# Fitting a minibinder to a Schistosoma nuclear receptor domain

The target, from a Schistosoma nuclear receptor domain-containing protein: PETQSEIDISNIPCRVCGGRSSGFHFGALTCEGCKGFFRRTEGSSNSLVCVGGQNACTITPRSRNACKSCRFRRCLAAGMSKKGRRSCC

The starting design, a helical minibinder of 87 residues: PAQILINFKLLLQVILKKYQPSAKSAEREARKIVRKAYKRYKKVSKKHRFSYHEQMLIIFKFIKKELKKRKLYKALKLFEKAVKNNQ

The site centers on target strand residues F24, H25, A28 and L29. Around them lie a loop running from S5 to R15, the helical pair A77 and A78, and a loop that includes G79, S81, K82 and K83. The binder lays helix 1 across this surface, with further contacts from helices 3 and 4. Every structure and outcome here is a computed estimate, and nothing has been measured.

## 1. L10A

The predicted interface after L10A is far less stable than that of the starting design. Binder L10, in helix 1, packs against target L29, whereas the alanine candidate has no reliable bound structure. Alanine is probably too short to maintain this hydrophobic contact.

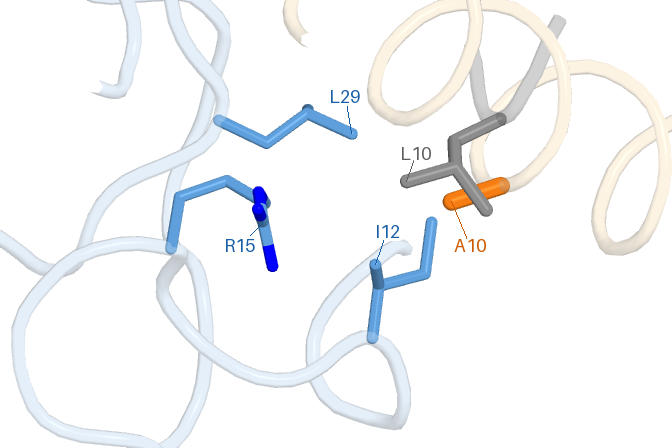
L10A beside target I12, R15 and L29, with the old side chain gray, the new one orange and target residues blue. Only one of the repeated predictions is pictured each time, with dashes for its possible hydrogen bonds; the description keeps to bonds found in a majority of the models.

## 2. Q3E + H53Y + K81R

Carrying Q3E + H53Y + K81R, the binder is predicted to bind better than the starting design. In helix 1, E3 turns a hydrogen bond with target R15 into a salt bridge. In helix 3, Y53 extends histidine's contact with target K83 to K82. In helix 4, R81 pairs with target E6, where lysine had no lasting partner. Complementary charges and broader packing may both help, though their shares cannot be separated. All three swaps are kept.

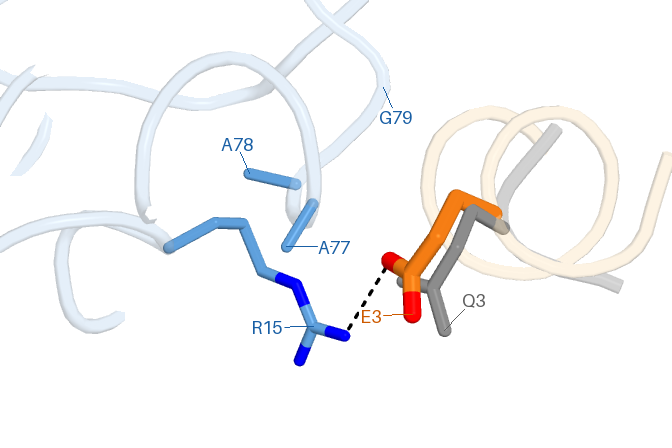
Q3E with target R15, A77, A78 and G79.

## 3. E3W + Y52N + A82M

The swaps E3W + Y52N + A82M sharply lower predicted affinity relative to the best design so far, candidate 2. W3 rests on target A78 and G79 but cannot form the salt bridge. In helix 3, N52 only grazes target S81, where tyrosine covered both G79 and S81. In helix 4, M82 gains a contact with target I9. The cost cannot be assigned to any one swap.

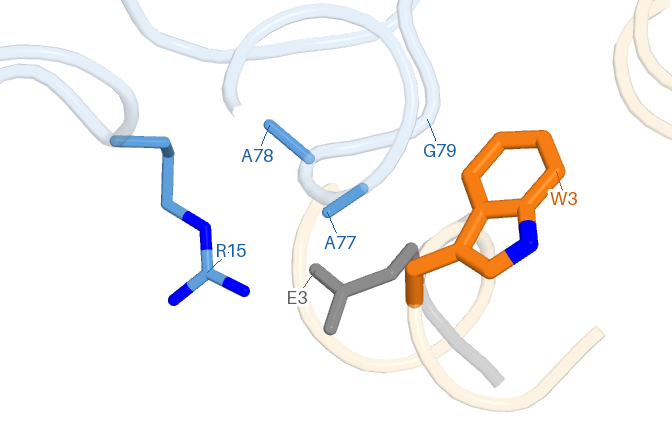
E3W with target R15, A77, A78 and G79.

## 4. F8A

After F8A, the modelled interface is much less stable. The ring of F8, in helix 1, packs against target F24, which alanine scarcely reaches. Binder N7 and F60 come into contact with F24, but apparently cannot replace the aromatic pairing.

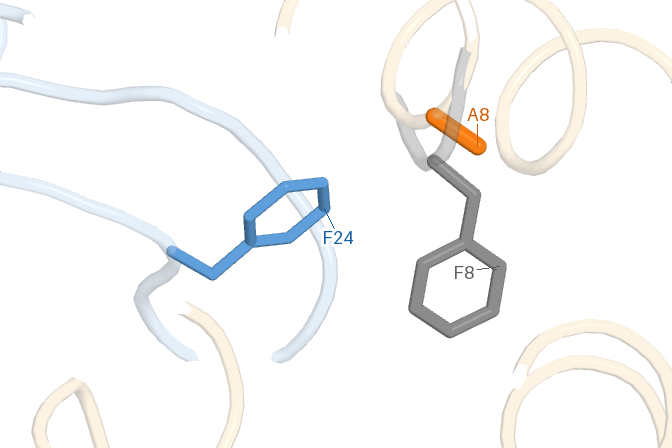
F8A next to target F24.

## 5. E3Q + L11M + K18E

With E3Q + L11M + K18E, the binder is expected to bind far worse than the best design so far. No dependable pose emerges, so only the former contacts of these helix 1 positions offer clues. Q3 lacks the charge that paired with target R15, and M11 puts a more flexible chain where leucine met target F24. E18 replaces a lysine that hydrogen-bonded to the backbone of target E6, and might repel that acidic residue.

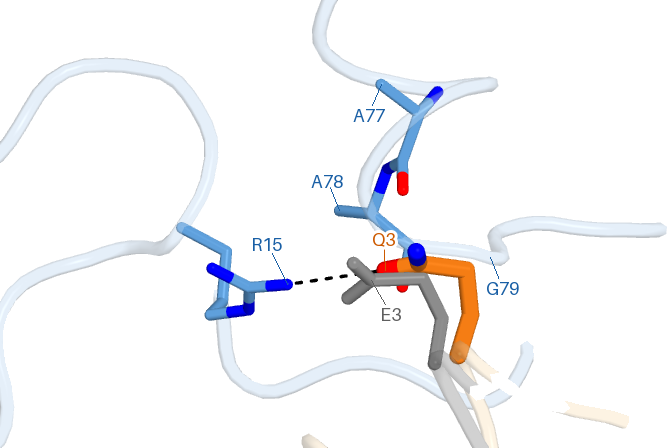
E3Q with target R15, A77, A78 and G79.

## 6. Y52T

Y52T raises predicted affinity. The smaller threonine still packs on target S81 but gives up G79, and binder Q87 loses its contact with target F26. The contacts do not explain the gain, although a compact side chain may sit more easily beside this loop. T52 is carried forward.

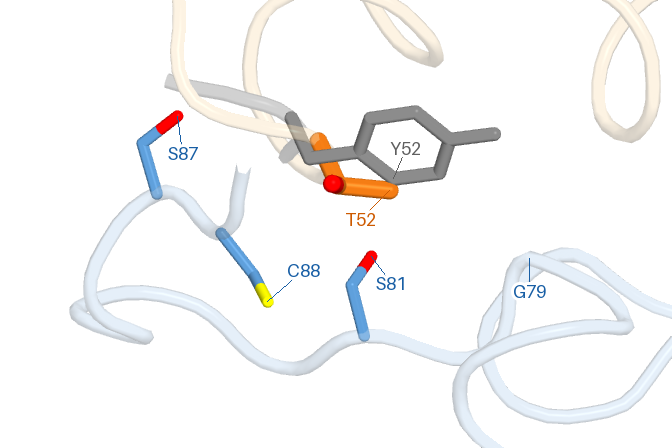
Y52T with target G79, S81, S87 and C88.

## 7. N7Q

The computed interface after N7Q is far less stable. Binder N7, in helix 1, lies on target A28 and hydrogen-bonds to the backbone of L29 and A78. Glutamine keeps these contacts and also reaches target R15 and the side chain of L29. However, binder L10, L11 and T52 lose their packing on target L29, F24 and S81, respectively. One extra methylene seems enough to unseat neighboring contacts.

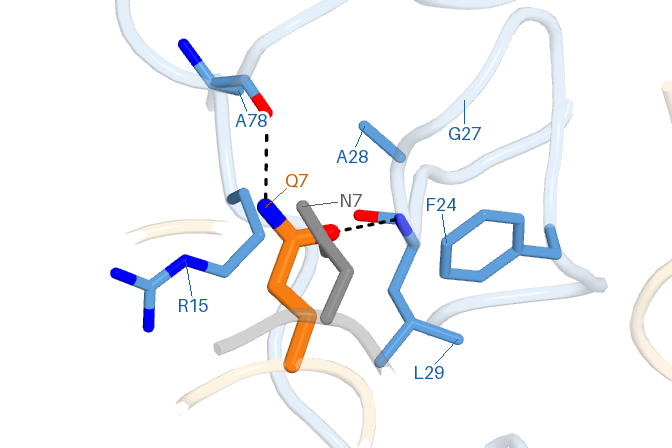
N7Q among target R15, F24, G27, A28, L29 and A78.

## 8. E3Y + R81F + A82K

Carrying E3Y + R81F + A82K, the binder is predicted to bind much worse than the best design so far, candidate 6. Y3 exchanges the salt bridge for packing on target A77 and A78. F81 reaches target Q4, where arginine has no steady contact in candidate 6, and K82 settles on target I7. Binder N7 shifts its backbone hydrogen bond from target L29 to G27. The added packing brings no net benefit, and the responsible swap is unclear.

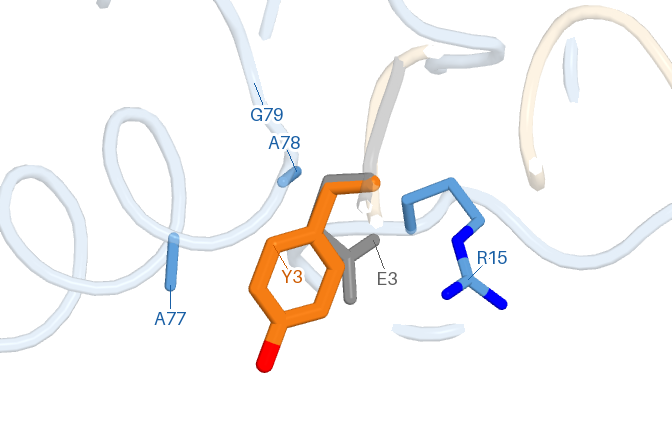
E3Y with target R15, A77, A78 and G79.

## 9. E3S

E3S leaves predicted affinity about the same. Serine loses the salt bridge to target R15, but stays against A78 and hydrogen-bonds to the backbone of A77. A short polar side chain can apparently compensate, so loss of this charge alone is unlikely to explain candidates 3, 5 and 8. The design retains E3.

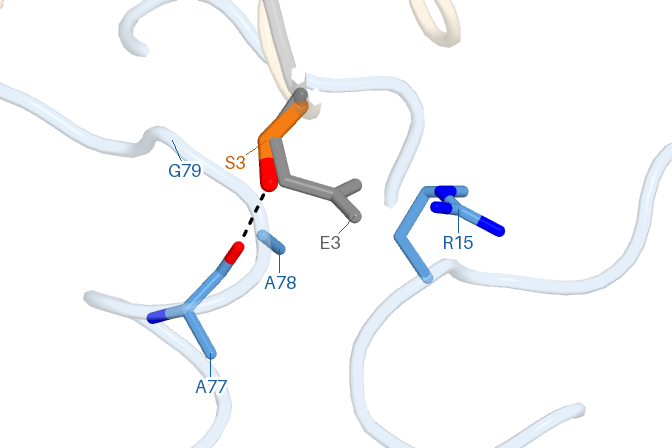
E3S with target R15, A77, A78 and G79.

## 10. N7D + L11A + K18I

After N7D + L11A + K18I, the interface is predicted to be much less stable, and the binder has no trustworthy placement. Aspartate lacks the amide NH₂ with which N7 can donate hydrogen bonds to the target backbone. Alanine removes most of the side chain that L11 sets against target F24. Position 18 only brushes target E6 and I7 beforehand, so the first two swaps are likelier causes.

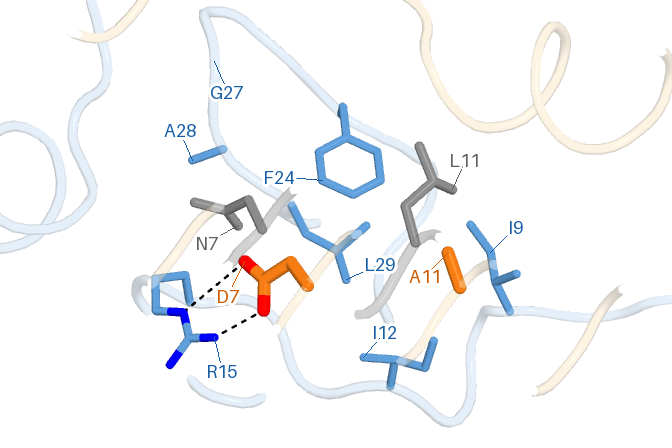
N7D + L11A with target I9, I12, R15, F24, G27, A28 and L29.

## 11. L78V + A82Q + N86G

With L78V + A82Q + N86G, the binder is expected to bind better than the best design so far. All three swaps lie in helix 4. V78 keeps leucine's contact with target E6 but leaves I7, which Q82 now packs against more fully than alanine did. G86 trades a hydrogen bond to target H25 for a backbone-to-backbone bond with F26, perhaps aided by glycine's flexibility.

Helix 1 also gains contacts: V14 meets target I7, and Y19 hydrogen-bonds to the backbone of target E6. The three swaps are carried forward together.

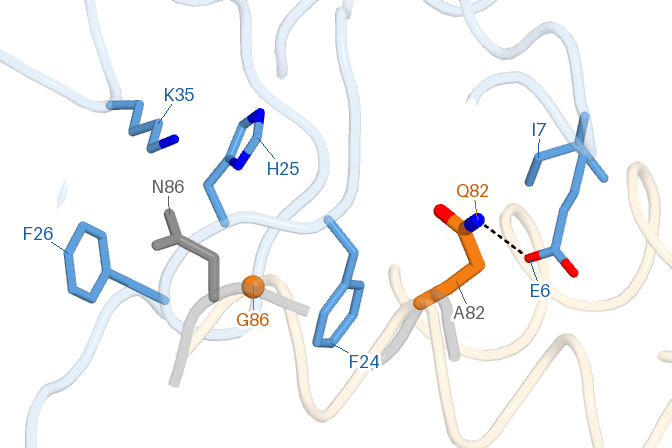
N86G + A82Q with target E6, I7, F24, H25, F26 and K35.

## 12. L11W + K74H + R81Y

The swaps L11W + K74H + R81Y greatly reduce predicted affinity relative to candidate 11. W11 spreads from target F24 onto I9 and L29, while binder L10 and I15 lose target I12 and I7, which suggests crowding. Y81 touches target P1 but forfeits the salt bridge that arginine makes with E6 in candidate 11. Position 74, in helix 4, has no persistent target contact in either form.

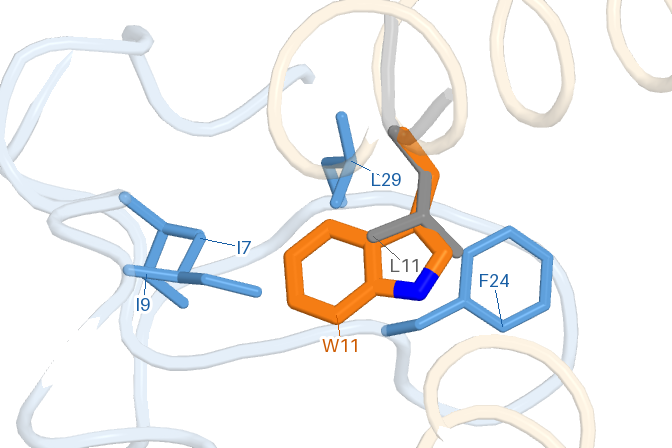
L11W with target I7, I9, F24 and L29.

## 13. N7I + I15Q + Q87Y

The modelled interface after N7I + I15Q + Q87Y is far less stable, with no reliable pose. Isoleucine at binder position 7 has no side-chain donor for the target backbone. Q15 puts a polar group where helix 1 packed on target I7. Y87 enlarges the terminal residue, which only skimmed target F24, F26 and G27. Either helix 1 swap could plausibly account for the loss.

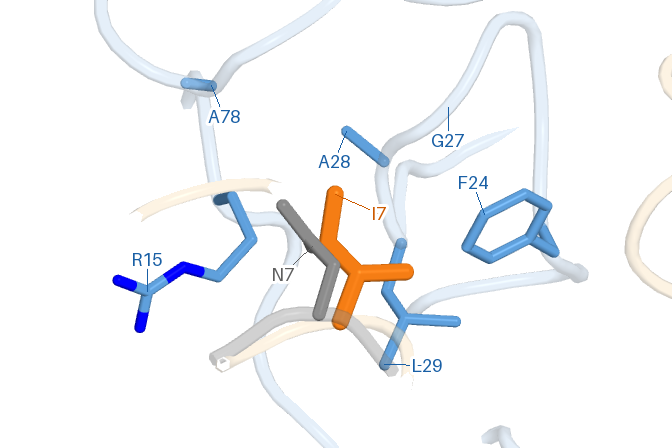
N7I, overlaid on the earlier design's pose, with target R15, F24, G27, A28, L29 and A78.

## 14. E3F + V14F + K18F

Carrying E3F + V14F + K18F, the binder is predicted to bind far worse, and its position on the target is uncertain. Binder V14 nestles among target I7, I9 and I12, where a ring may not fit. The other two phenylalanines cannot reproduce the salt bridge to target R15 or the hydrogen bond to the backbone of target E6.

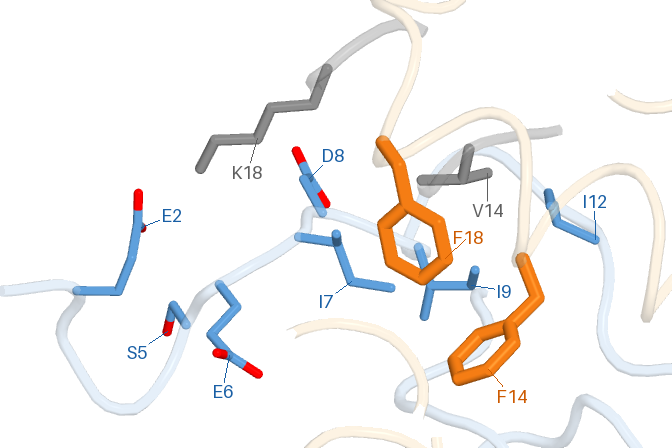
V14F + K18F, overlaid on the earlier design's pose, with target E2, S5, E6, I7, D8, I9 and I12.

## 15. E3A + Q82I + G86N

The swaps E3A + Q82I + G86N lower predicted affinity. A3 keeps target A78 but offers no polar bond. I82 leaves target I7 and only grazes F24. N86 packs on target F24 and H25, and hydrogen-bonds to the backbone of F24 in place of F26. Binder Y19 and V78 both lose target E6, so a looser hold on that loop may contribute.

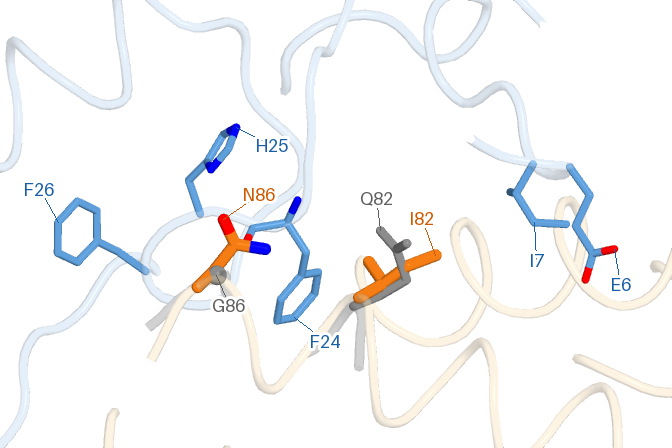
G86N + Q82I with target E6, I7, F24, H25 and F26.

## 16. E3D + Y53W + Q82F

After E3D + Y53W + Q82F, the computed interface is less stable. D3 preserves the salt bridge to target R15, and W53 covers target S81 to K83 as tyrosine does. F82 adds target I9 to its contact with I7. Meanwhile, binder I15 loses target I7, and K18 and Y19 lose their bonds to the target E6 backbone. The ring at position 82 may displace this loop, though that swap is not tested alone.

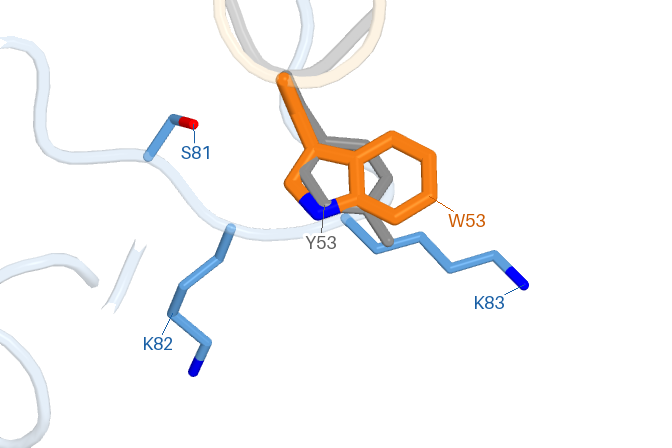
Y53W against target S81, K82 and K83.

## 17. V78I

With V78I, the binder is expected to bind about as well as the best design so far. Both branched side chains rest on target E6, and a few contacts lost elsewhere, including the hydrogen bond from binder Y19, seem to matter little. The extra carbon offers no clear advantage, and V78 stays.

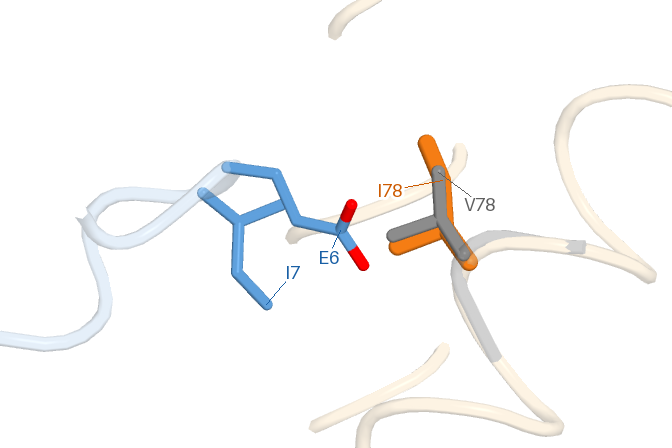
V78I beside target E6 and I7.

## What the target wants from a binder

The best design overall is candidate 11, which carries Q3E + Y52T + H53Y + L78V + K81R + A82Q + N86G. Its modelled interface is confident, and it is predicted to bind far better than the starting design.

Its sequence: PAEILINFKLLLQVILKKYQPSAKSAEREARKIVRKAYKRYKKVSKKHRFSTYEQMLIIFKFIKKELKKRKLYKALKVFERQVKNGQ

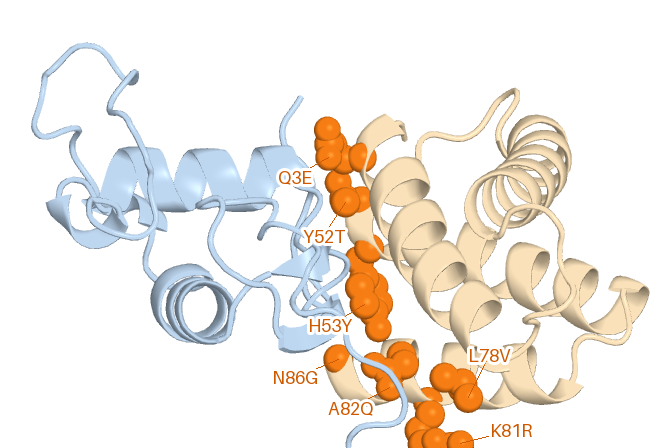
The final complex, with the target pale blue, the binder pale orange and side chains that differ from the start as orange spheres.

The predictions favor a closely fitted helix 1. Single swaps give the strongest evidence, supporting a short amide at N7 for the target backbone, an aromatic ring at F8 for target F24, and a hydrophobic side chain at L10 for target L29. Combined swaps suggest keeping binder L11, V14 and I15 aliphatic and moderate in size against target F24, I7, I9 and I12, with K18 as a donor to the target E6 backbone.

Around this core, binder position 3 accepts glutamate paired with target R15 or serine bonded to target A77. Threonine is preferred to tyrosine at position 52, and valine or isoleucine serves at 78. The design also improves with Y53 along target S81 to K83, R81 near target E6, Q82 on target I7 and G86 beside target F26, though each arrives as part of a group.

The predictions argue against trimming F8 or L10 to alanine and against lengthening N7. Less directly, they discourage new aromatic rings at binder positions 3, 11, 14, 81 and 82. A side chain that touches more of this target can still come with a poorer modelled interface if its neighbors lose their fit.